Substitutions in an antibody Fv against a HicB-like antitoxin

The target was the HicB-like antitoxin of toxin-antitoxin system domain-containing protein from the Terrabacteria group.

Target sequence: MRRFAVVLTPDLQDGGYVVTVPSLPGCVTEGDTVEEALANAKDAIALYLQYLNDKGEVPPLDPQSIVATVEVD

Starting Fv, with the heavy chain (HC) and light chain (LC) each numbered sequentially: VH: DVQLQESGPGLVKPSQSLSLTCTVTGYSITSYFLPNWIRQFPGNKLEWMGYISYFGRTFYNPSLKSRISITRDTSKNQFFLQLNSVTTEDTATYYCAIQPFYPSYWGQGTLVTVSA VL: DIVLTQSPTIMSVSPGEKVTLTCSASSSISTSDLYWYQQKPGSSPKVWIYSTSNLTSGVPARFSGSGSGTSYSLTISSMEAEDAASYFCLQFSGMFDTFGGGTKLELK

The predicted pose of the binder on its target:
Amino acid sequence: MRRFAVVLTPDLQDGGYVVTVPSLPGCVTEGDTVEEALANAKDAIALYLQYLNDKGEVPPLDPQSIVATVEVD
Amino acid sequence: DVQLQESGPGLVKPSQSLSLTCTVTGYSITSYFLPNWIRQFPGNKLEWMGYISYFGRTFYNPSLKSRISITRDTSKNQFFLQLNSVTTEDTATYYCAIQPFYPSYWGQGTLVTVSA
Amino acid sequence: DIVLTQSPTIMSVSPGEKVTLTCSASSSISTSDLYWYQQKPGSSPKVWIYSTSNLTSGVPARFSGSGSGTSYSLTISSMEAEDAASYFCLQFSGMFDTFGGGTKLELK
Repeated sequence: MRRFAVVLTPDLQDGGYVVTVPSLPGCVTEGDTVEEALANAKDAIALYLQYLNDKGEVPPLDPQSIVATVEVD
Repeated sequence: DVQLQESGPGLVKPSQSLSLTCTVTGYSITSYFLPNWIRQFPGNKLEWMGYISYFGRTFYNPSLKSRISITRDTSKNQFFLQLNSVTTEDTATYYCAIQPFYPSYWGQGTLVTVSA
Repeated sequence: DIVLTQSPTIMSVSPGEKVTLTCSASSSISTSDLYWYQQKPGSSPKVWIYSTSNLTSGVPARFSGSGSGTSYSLTISSMEAEDAASYFCLQFSGMFDTFGGGTKLELK
């Protein structure tokens, strides 16, 4: 089982979230809720990795990225 | 082995709609790729127009959002651009592309001239 | 809305010289969202560098990319004739994508 860090960004114009995957260039999906966006991200990543496998490419490994927020004044 | 080919009219009159087809071979557009339309103006400037996601949600350049439509026909492995109410400022070379990602696949581009 | 500014618009460089092309963003962007494209006359653009610093397969090792926040660059350690082309930066966030205006790199 492989793990991939994802970043969810609210779509303030159309609602919901856009999901990006920092370790997989161009891997993008969306969902109306956080839960749906994460489920769709799992599917999008699986399809992305399948494409790389079908082409004989070695997928990048997720370096166990940390995503955090900090407060500023 | 993945190839994209733009097709459609090379000349469109002002106030009409521009319609282009991108035909994809060597790859199913139901797999994970993001079909995009990009145009390049005289003078070399590139403009991203929009893309359609794997799940069919569209994302458009805000400057075009009122007059652009991107659609697809997965049974024909094609996706489409419609740009309404064109003016001479829409004269450009139009590319279909599967980007941004590695690897990147672009069509050869098709010149569309908007002129009376 | 993010605006990407590339300067200068045209740069002439002698063979063997170091080249630095810049791309400035109007607000901070993630390093994973910044791409560089190379385009030669008569051809479509090609992804040259992805996620700020990663070279696309087949790109010569003399190319490198760097940057963070609002400031990004593409560097050629030693200019070769085949490097003469137009270079564009692109920001891709999954919702709104923007190309820079491009820099035409010419061999002196």

All structures and binding effects described here were computed, and none was measured.

The first candidate changed HC phenylalanine 101 to leucine, LC serine 32 to aspartate and LC glycine 94 to alanine. The original residues only grazed the target, HC Phe101 at Pro25 and Gly26, LC Ser32 at Pro22, and LC Gly94 at Val18 and Val28. Predicted binding was reduced relative to the starting design. The complex could not be modelled reliably, so the contacts offered no explanation.

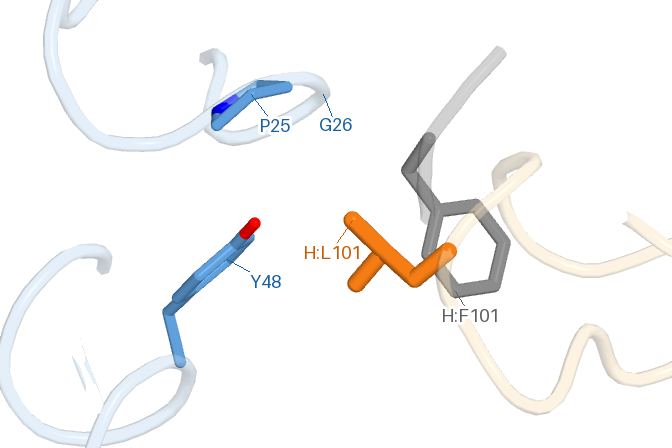
HC phenylalanine 101 to leucine, with the old side chain in gray, the new one in orange, and target Pro25, Gly26 and Tyr48 in blue. The close-ups each come from a single predicted structure, whose polar contacts are dashed; some don't hold up in repeat predictions, and the text doesn't count them.

The second candidate changed HC phenylalanine 55 to serine, removing a ring that lay against target Glu30 and Asn40. Computed binding went down, and no dependable pose emerged. Serine was probably too small and polar to cover that patch.

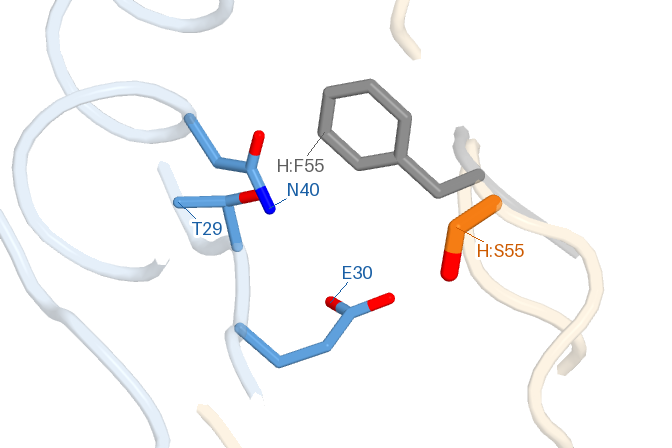
HC phenylalanine 55 to serine, beside target Thr29, Glu30 and Asn40.

Next came HC tyrosine 27 to serine, HC phenylalanine 101 to tryptophan and LC phenylalanine 92 to leucine. These rings had, respectively, rested on target Tyr51, brushed Pro25 and Gly26, and covered Val28. The calculation disfavored the combination. With the binding mode uncertain, no single substitution could be blamed.

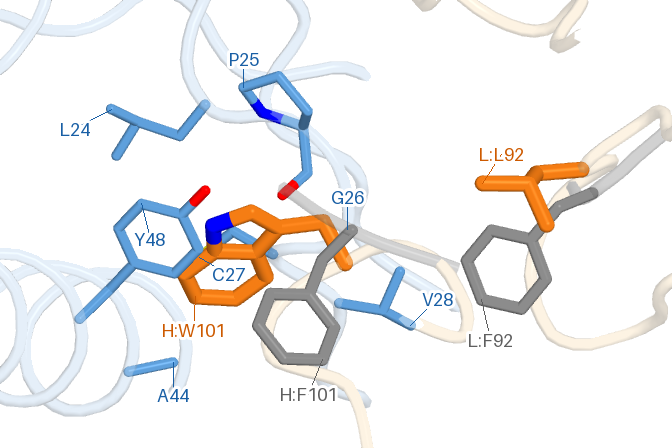
HC phenylalanine 101 to tryptophan and LC phenylalanine 92 to leucine, near target Leu24 through Val28, Ala44 and Tyr48.

Again from the starting design, the fourth candidate changed HC phenylalanine 55 to leucine, HC tyrosine 102 to glutamate and LC phenylalanine 92 to histidine. HC Phe55 had contacted target Glu30 and Asn40, HC Tyr102 had skimmed Pro25, Tyr48 and Glu57, and LC Phe92 had met Val28. The predicted effect was negative. Losing three large rings may have cost packing, but there was no trustworthy pose to confirm it.

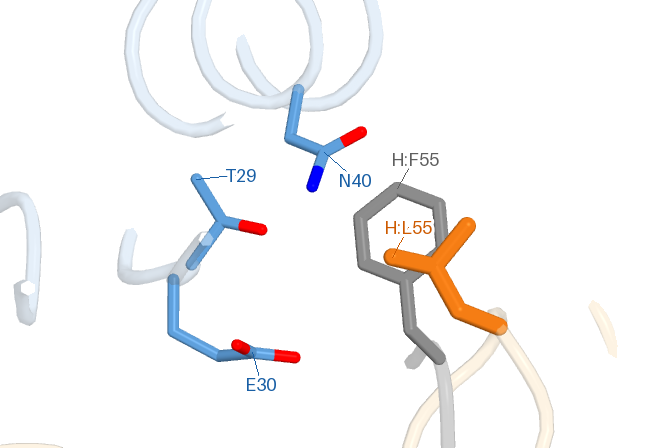
HC phenylalanine 55 to leucine, beside target Thr29, Glu30 and Asn40.

The fifth candidate combined HC tyrosine 27 to histidine, HC phenylalanine 33 to glycine and HC proline 103 to tryptophan. Both aromatics had leaned on Tyr51 in a target helix, which the proline only just reached. Predicted binding was essentially unchanged, and the starting design stayed. None of the new residues held a steady contact, and HC Tyr32 lost its packing against target Ala44. The two CDR-H1 rings therefore seemed to contribute little.

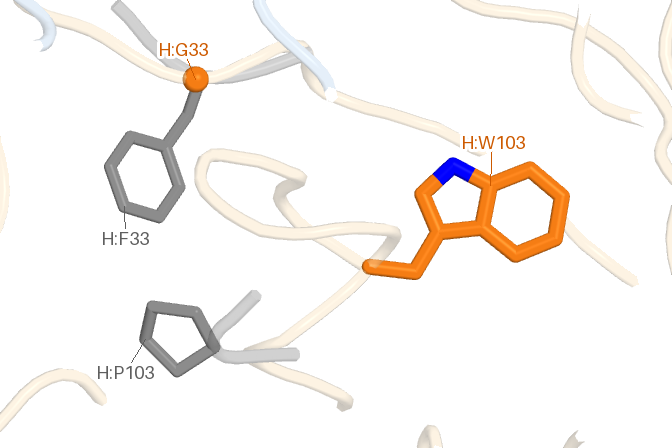
HC proline 103 to tryptophan and HC phenylalanine 33 to glycine, with no target residue near enough to draw.

HC proline 103 to tryptophan was then tried alone, at the same glancing contact with target Tyr51. Computed binding stayed about level, and the substitution was not kept. HC Arg57 gained packing against target Asp11, but the tryptophan found no lasting partner, suggesting that bulk here was merely tolerated.

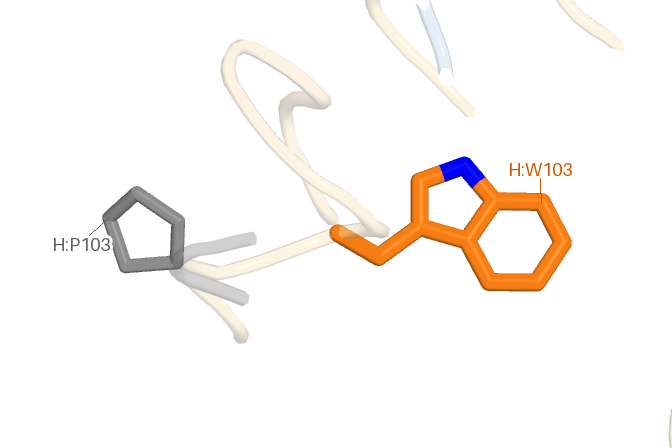
HC proline 103 to tryptophan, with no target residue within drawing distance.

The seventh candidate changed HC phenylalanine 33 to tryptophan, HC arginine 57 to serine and HC phenylalanine 59 to methionine. The phenylalanines had touched target Tyr51 and Val18, respectively. The arginine had formed a salt bridge with target Asp11, hydrogen-bonded to the Gly15 backbone and lain along Glu30. Predicted binding was reduced. No reliable structure resulted, but a short, neutral serine could not replace that salt bridge, making it a plausible contributor.

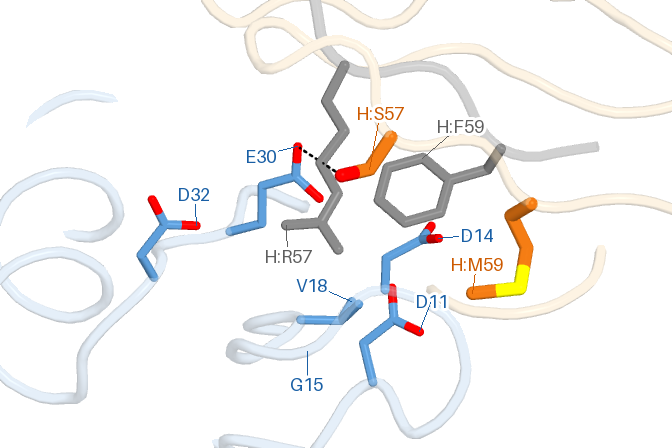
HC arginine 57 to serine and HC phenylalanine 59 to methionine, near target Asp11, Gly15, Val18 and Glu30.

The eighth candidate carried HC serine 53 to aspartate, HC phenylalanine 59 to tryptophan and LC tyrosine 50 to arginine. The serine had hydrogen-bonded to target Glu30, the phenylalanine had covered Val18, and the framework tyrosine had rested on Pro25. This set was disfavored by the calculation and could not be placed with confidence. Repulsion between the new aspartate and target Glu30 was one possible cause.

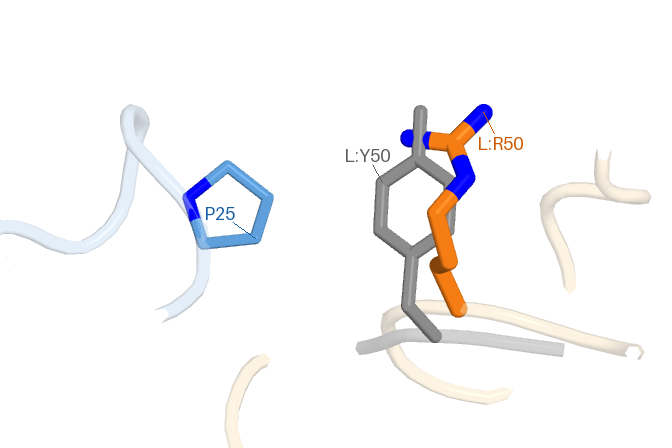
LC tyrosine 50 to arginine, beside target Pro25.

The ninth candidate changed HC phenylalanine 59 to valine, HC phenylalanine 101 to leucine and HC tyrosine 105 to arginine. The old residues had supplied, in order, packing against target Val18, light contact with Pro25 and Gly26, and a hydrogen bond to Tyr51. Computed binding went down. Without a credible pose, the cause remained unresolved.

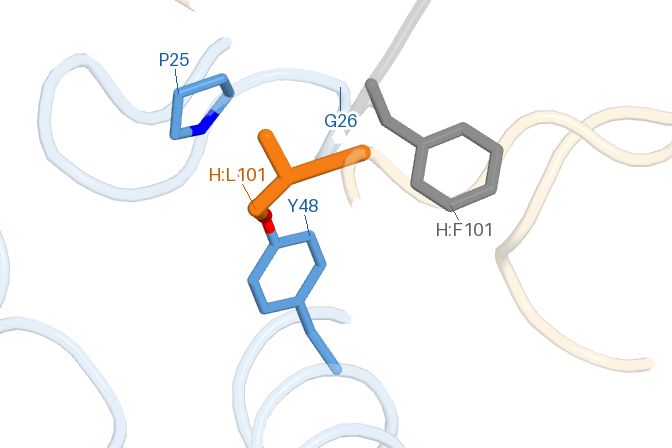
HC phenylalanine 101 to leucine, near target Pro25, Gly26 and Tyr48.

The tenth candidate changed only HC leucine 34 to proline, at a CDR-H1 position that contacted target Val28. The predicted effect was negative, with no well-defined complex. Proline removes a backbone hydrogen-bond donor and restricts the chain, so it may have distorted the loop carrying HC Tyr32, which reached both a strand and a helix of the target.

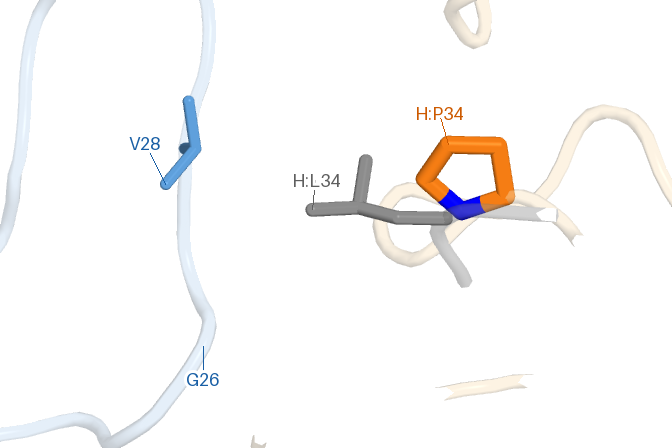
HC leucine 34 to proline, beside target Gly26 and Val28.

The next candidate combined HC leucine 34 to methionine, HC proline 100 to histidine and LC tyrosine 35 to valine. The leucine had met target Val28, the proline had grazed Pro25 and Gly26, and the tyrosine had hydrogen-bonded to the Gly26 backbone. Predicted binding was reduced. Valine could not make that hydrogen bond, although the uncertain pose left its share of the loss unknown.

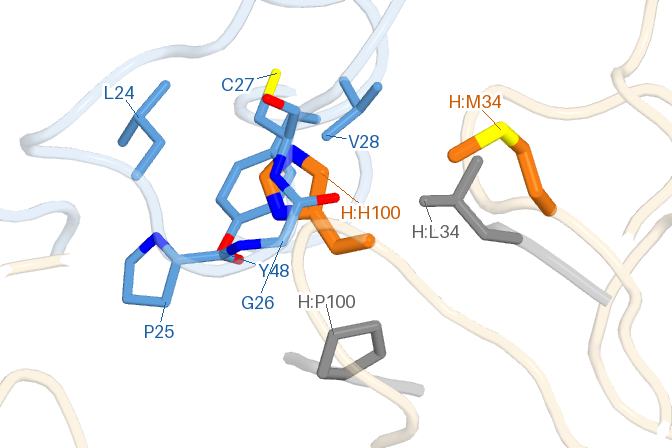
HC proline 100 to histidine and HC leucine 34 to methionine, near target Leu24 through Val28 and Tyr48.

The twelfth candidate, still built on the starting design, changed HC proline 103 to aspartate, where CDR-H3 had lightly touched target Tyr51. Computed binding went up, and this became the best design so far. HC Asp103 packed against target Tyr51, hydrogen-bonded to it and formed a salt bridge with Lys55. Nearby, HC Pro100 settled against target Tyr51, and HC Phe101 against Gly26 and Cys27. CDR-H1 gave up some packing, with HC Tyr27 leaving target Tyr51, HC Tyr32 leaving Cys27 and HC Leu34 leaving Val28. Since tryptophan had made no difference here, the gain probably came from a short acidic side chain matching two hydrogen-bond donors one helical turn apart, more than from simply removing proline.

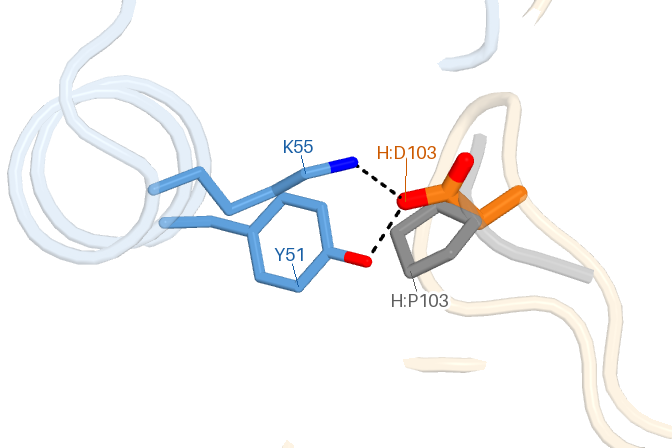
HC proline 103 to aspartate, beside target Tyr51 and Lys55.

On that background, the next candidate changed HC tyrosine 105 to arginine. The tyrosine by then made only marginal contact with target Tyr51. The calculation disfavored the substitution, and it was dropped. The arginine sat close to target Lys55, and HC Phe101 lost its packing against Gly26, Cys27 and Leu47. HC Tyr32 and HC Pro100 gained contact with target Tyr48, and the former bonded to the Gly26 backbone, but repulsion between the positive charges and the lost packing likely outweighed this.

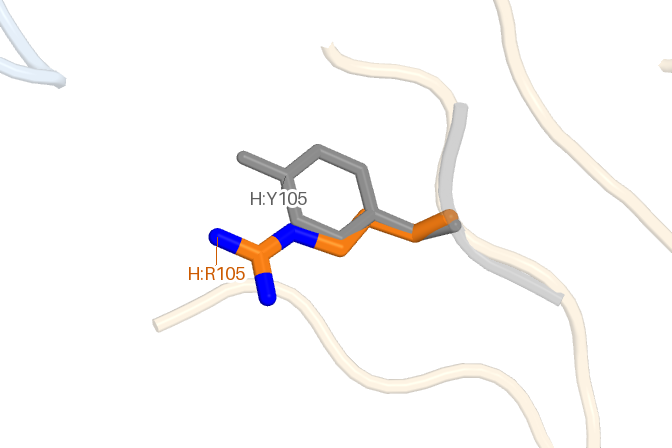
HC tyrosine 105 to arginine, shown without any target residues.

The fourteenth candidate kept HC Asp103 and changed HC phenylalanine 55 to leucine, HC arginine 57 to lysine and HC proline 100 to lysine. The phenylalanine had covered target Glu30 and Asn40, and the proline Tyr51. The arginine had paired with target Asp11 and Asp32 while also contacting Gly15 and Glu30. Predicted binding was improved, making this the best design so far. HC Leu55 still met target Glu30, and HC Lys100 lay against Tyr51. HC Lys57 lost target Asp32 but retained the Asp11 salt bridge, the Gly15 backbone hydrogen bond and the Glu30 packing.

Elsewhere, HC Tyr54 gained a hydrogen bond to target Thr29, HC Tyr32 packed against Val28 and LC Phe92 against Gly26, while HC Phe101 and HC Asp103 lost packing with Cys27 and Tyr51, respectively. Unlike the earlier serines, leucine and lysine preserved the hydrophobicity and charge of HC positions 55 and 57, perhaps while allowing a closer fit. No substitution could be credited individually.

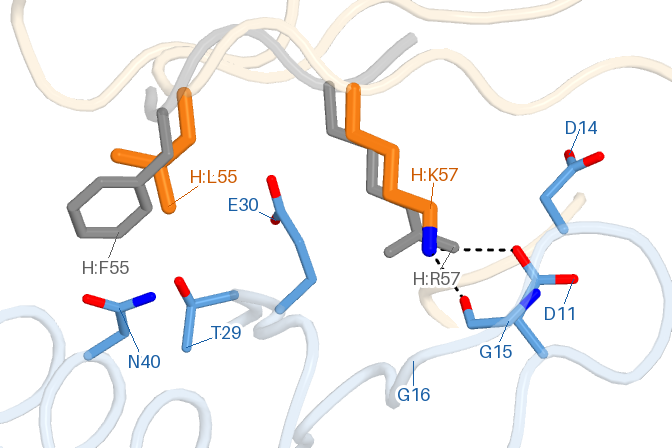
HC arginine 57 to lysine and HC phenylalanine 55 to leucine, near target Asp11, Gly15, Thr29, Glu30 and Asn40.

From there, the fifteenth candidate changed HC proline 35 to leucine, HC lysine 100 to tyrosine and LC methionine 95 to glycine. The proline had no stable target contact, the lysine had touched target Tyr51, and the methionine had spanned Thr9, Asp11 and Val18. The predicted effect was positive, and all three were kept. HC Tyr100 packed against target Tyr51, HC Phe101 regained Cys27, and HC Leu35 made no steady contact. LC Gly95 only brushed target Val18, and LC Phe92 lost Val28. An aromatic partner may have suited target Tyr51 better, or the other substitutions may have relaxed their loops, but the contacts did not settle this.

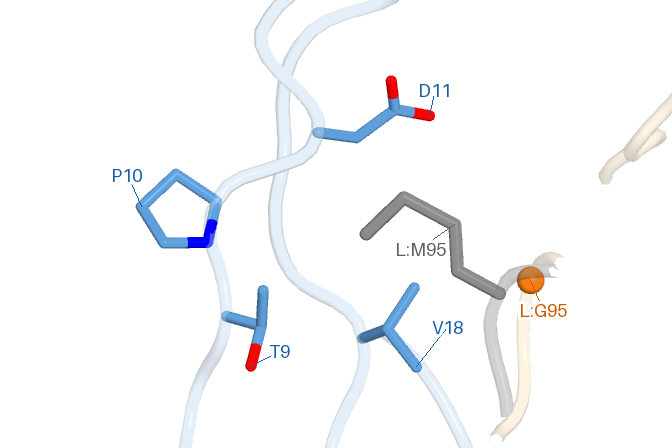
LC methionine 95 to glycine, near target Thr9, Pro10, Asp11 and Val18.

That candidate was the best overall, with predicted binding greatly improved over the start. It carried HC Leu35, Leu55, Lys57, Tyr100 and Asp103, together with LC Gly95.

Final sequence: VH: DVQLQESGPGLVKPSQSLSLTCTVTGYSITSYFLLNWIRQFPGNKLEWMGYISYLGKTFYNPSLKSRISITRDTSKNQFFLQLNSVTTEDTATYYCAIQYFYDSYWGQGTLVTVSA VL: DIVLTQSPTIMSVSPGEKVTLTCSASSSISTSDLYWYQQKPGSSPKVWIYSTSNLTSGVPARFSGSGSGTSYSLTISSMEAEDAASYFCLQFSGGFDTFGGGTKLELK

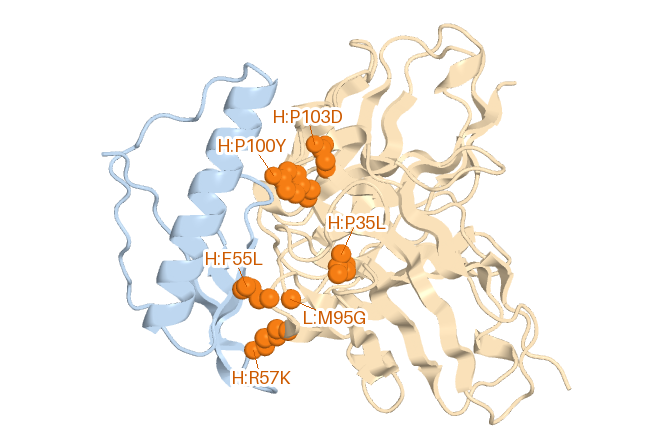
The whole final complex, with the target in pale blue, the binder in pale orange and side chains that differ from the start as orange spheres.

The predictions favored an interface carried mostly by HC, with LC Ser51 adding a contact to target Pro25. Against the target helix, the clearest preference was for aspartate at HC 103, facing Tyr51 and Lys55. Aromatics surrounded it in the final model: HC Tyr100 on target Tyr51, HC Phe101 between the Gly26 loop and the helix, and HC Tyr102 packing against Tyr48 and Leu52 while hydrogen-bonding to Lys55 and Glu57. HC Tyr32 linked target Val28 with Ala44 and Leu47.

Over the target's acidic strands and adjoining loop, the favored design placed positive side chains at HC 57 and 65, facing Asp11 and Asp14. It had hydroxyl groups at HC 53 and 54 for target Glu30 and Thr29, and sizeable hydrophobic residues at HC 55 and 59 over Glu30, Asn40 and Val18.

Single substitutions argued against serine at HC 55, proline at HC 34 and arginine at HC 105, near target Lys55. Removing the charge at HC 57, adding an acid at HC 53, or replacing HC Phe59, HC Phe101 or LC Phe92 was disfavored only in combinations, so the predictions supported those cautions less firmly.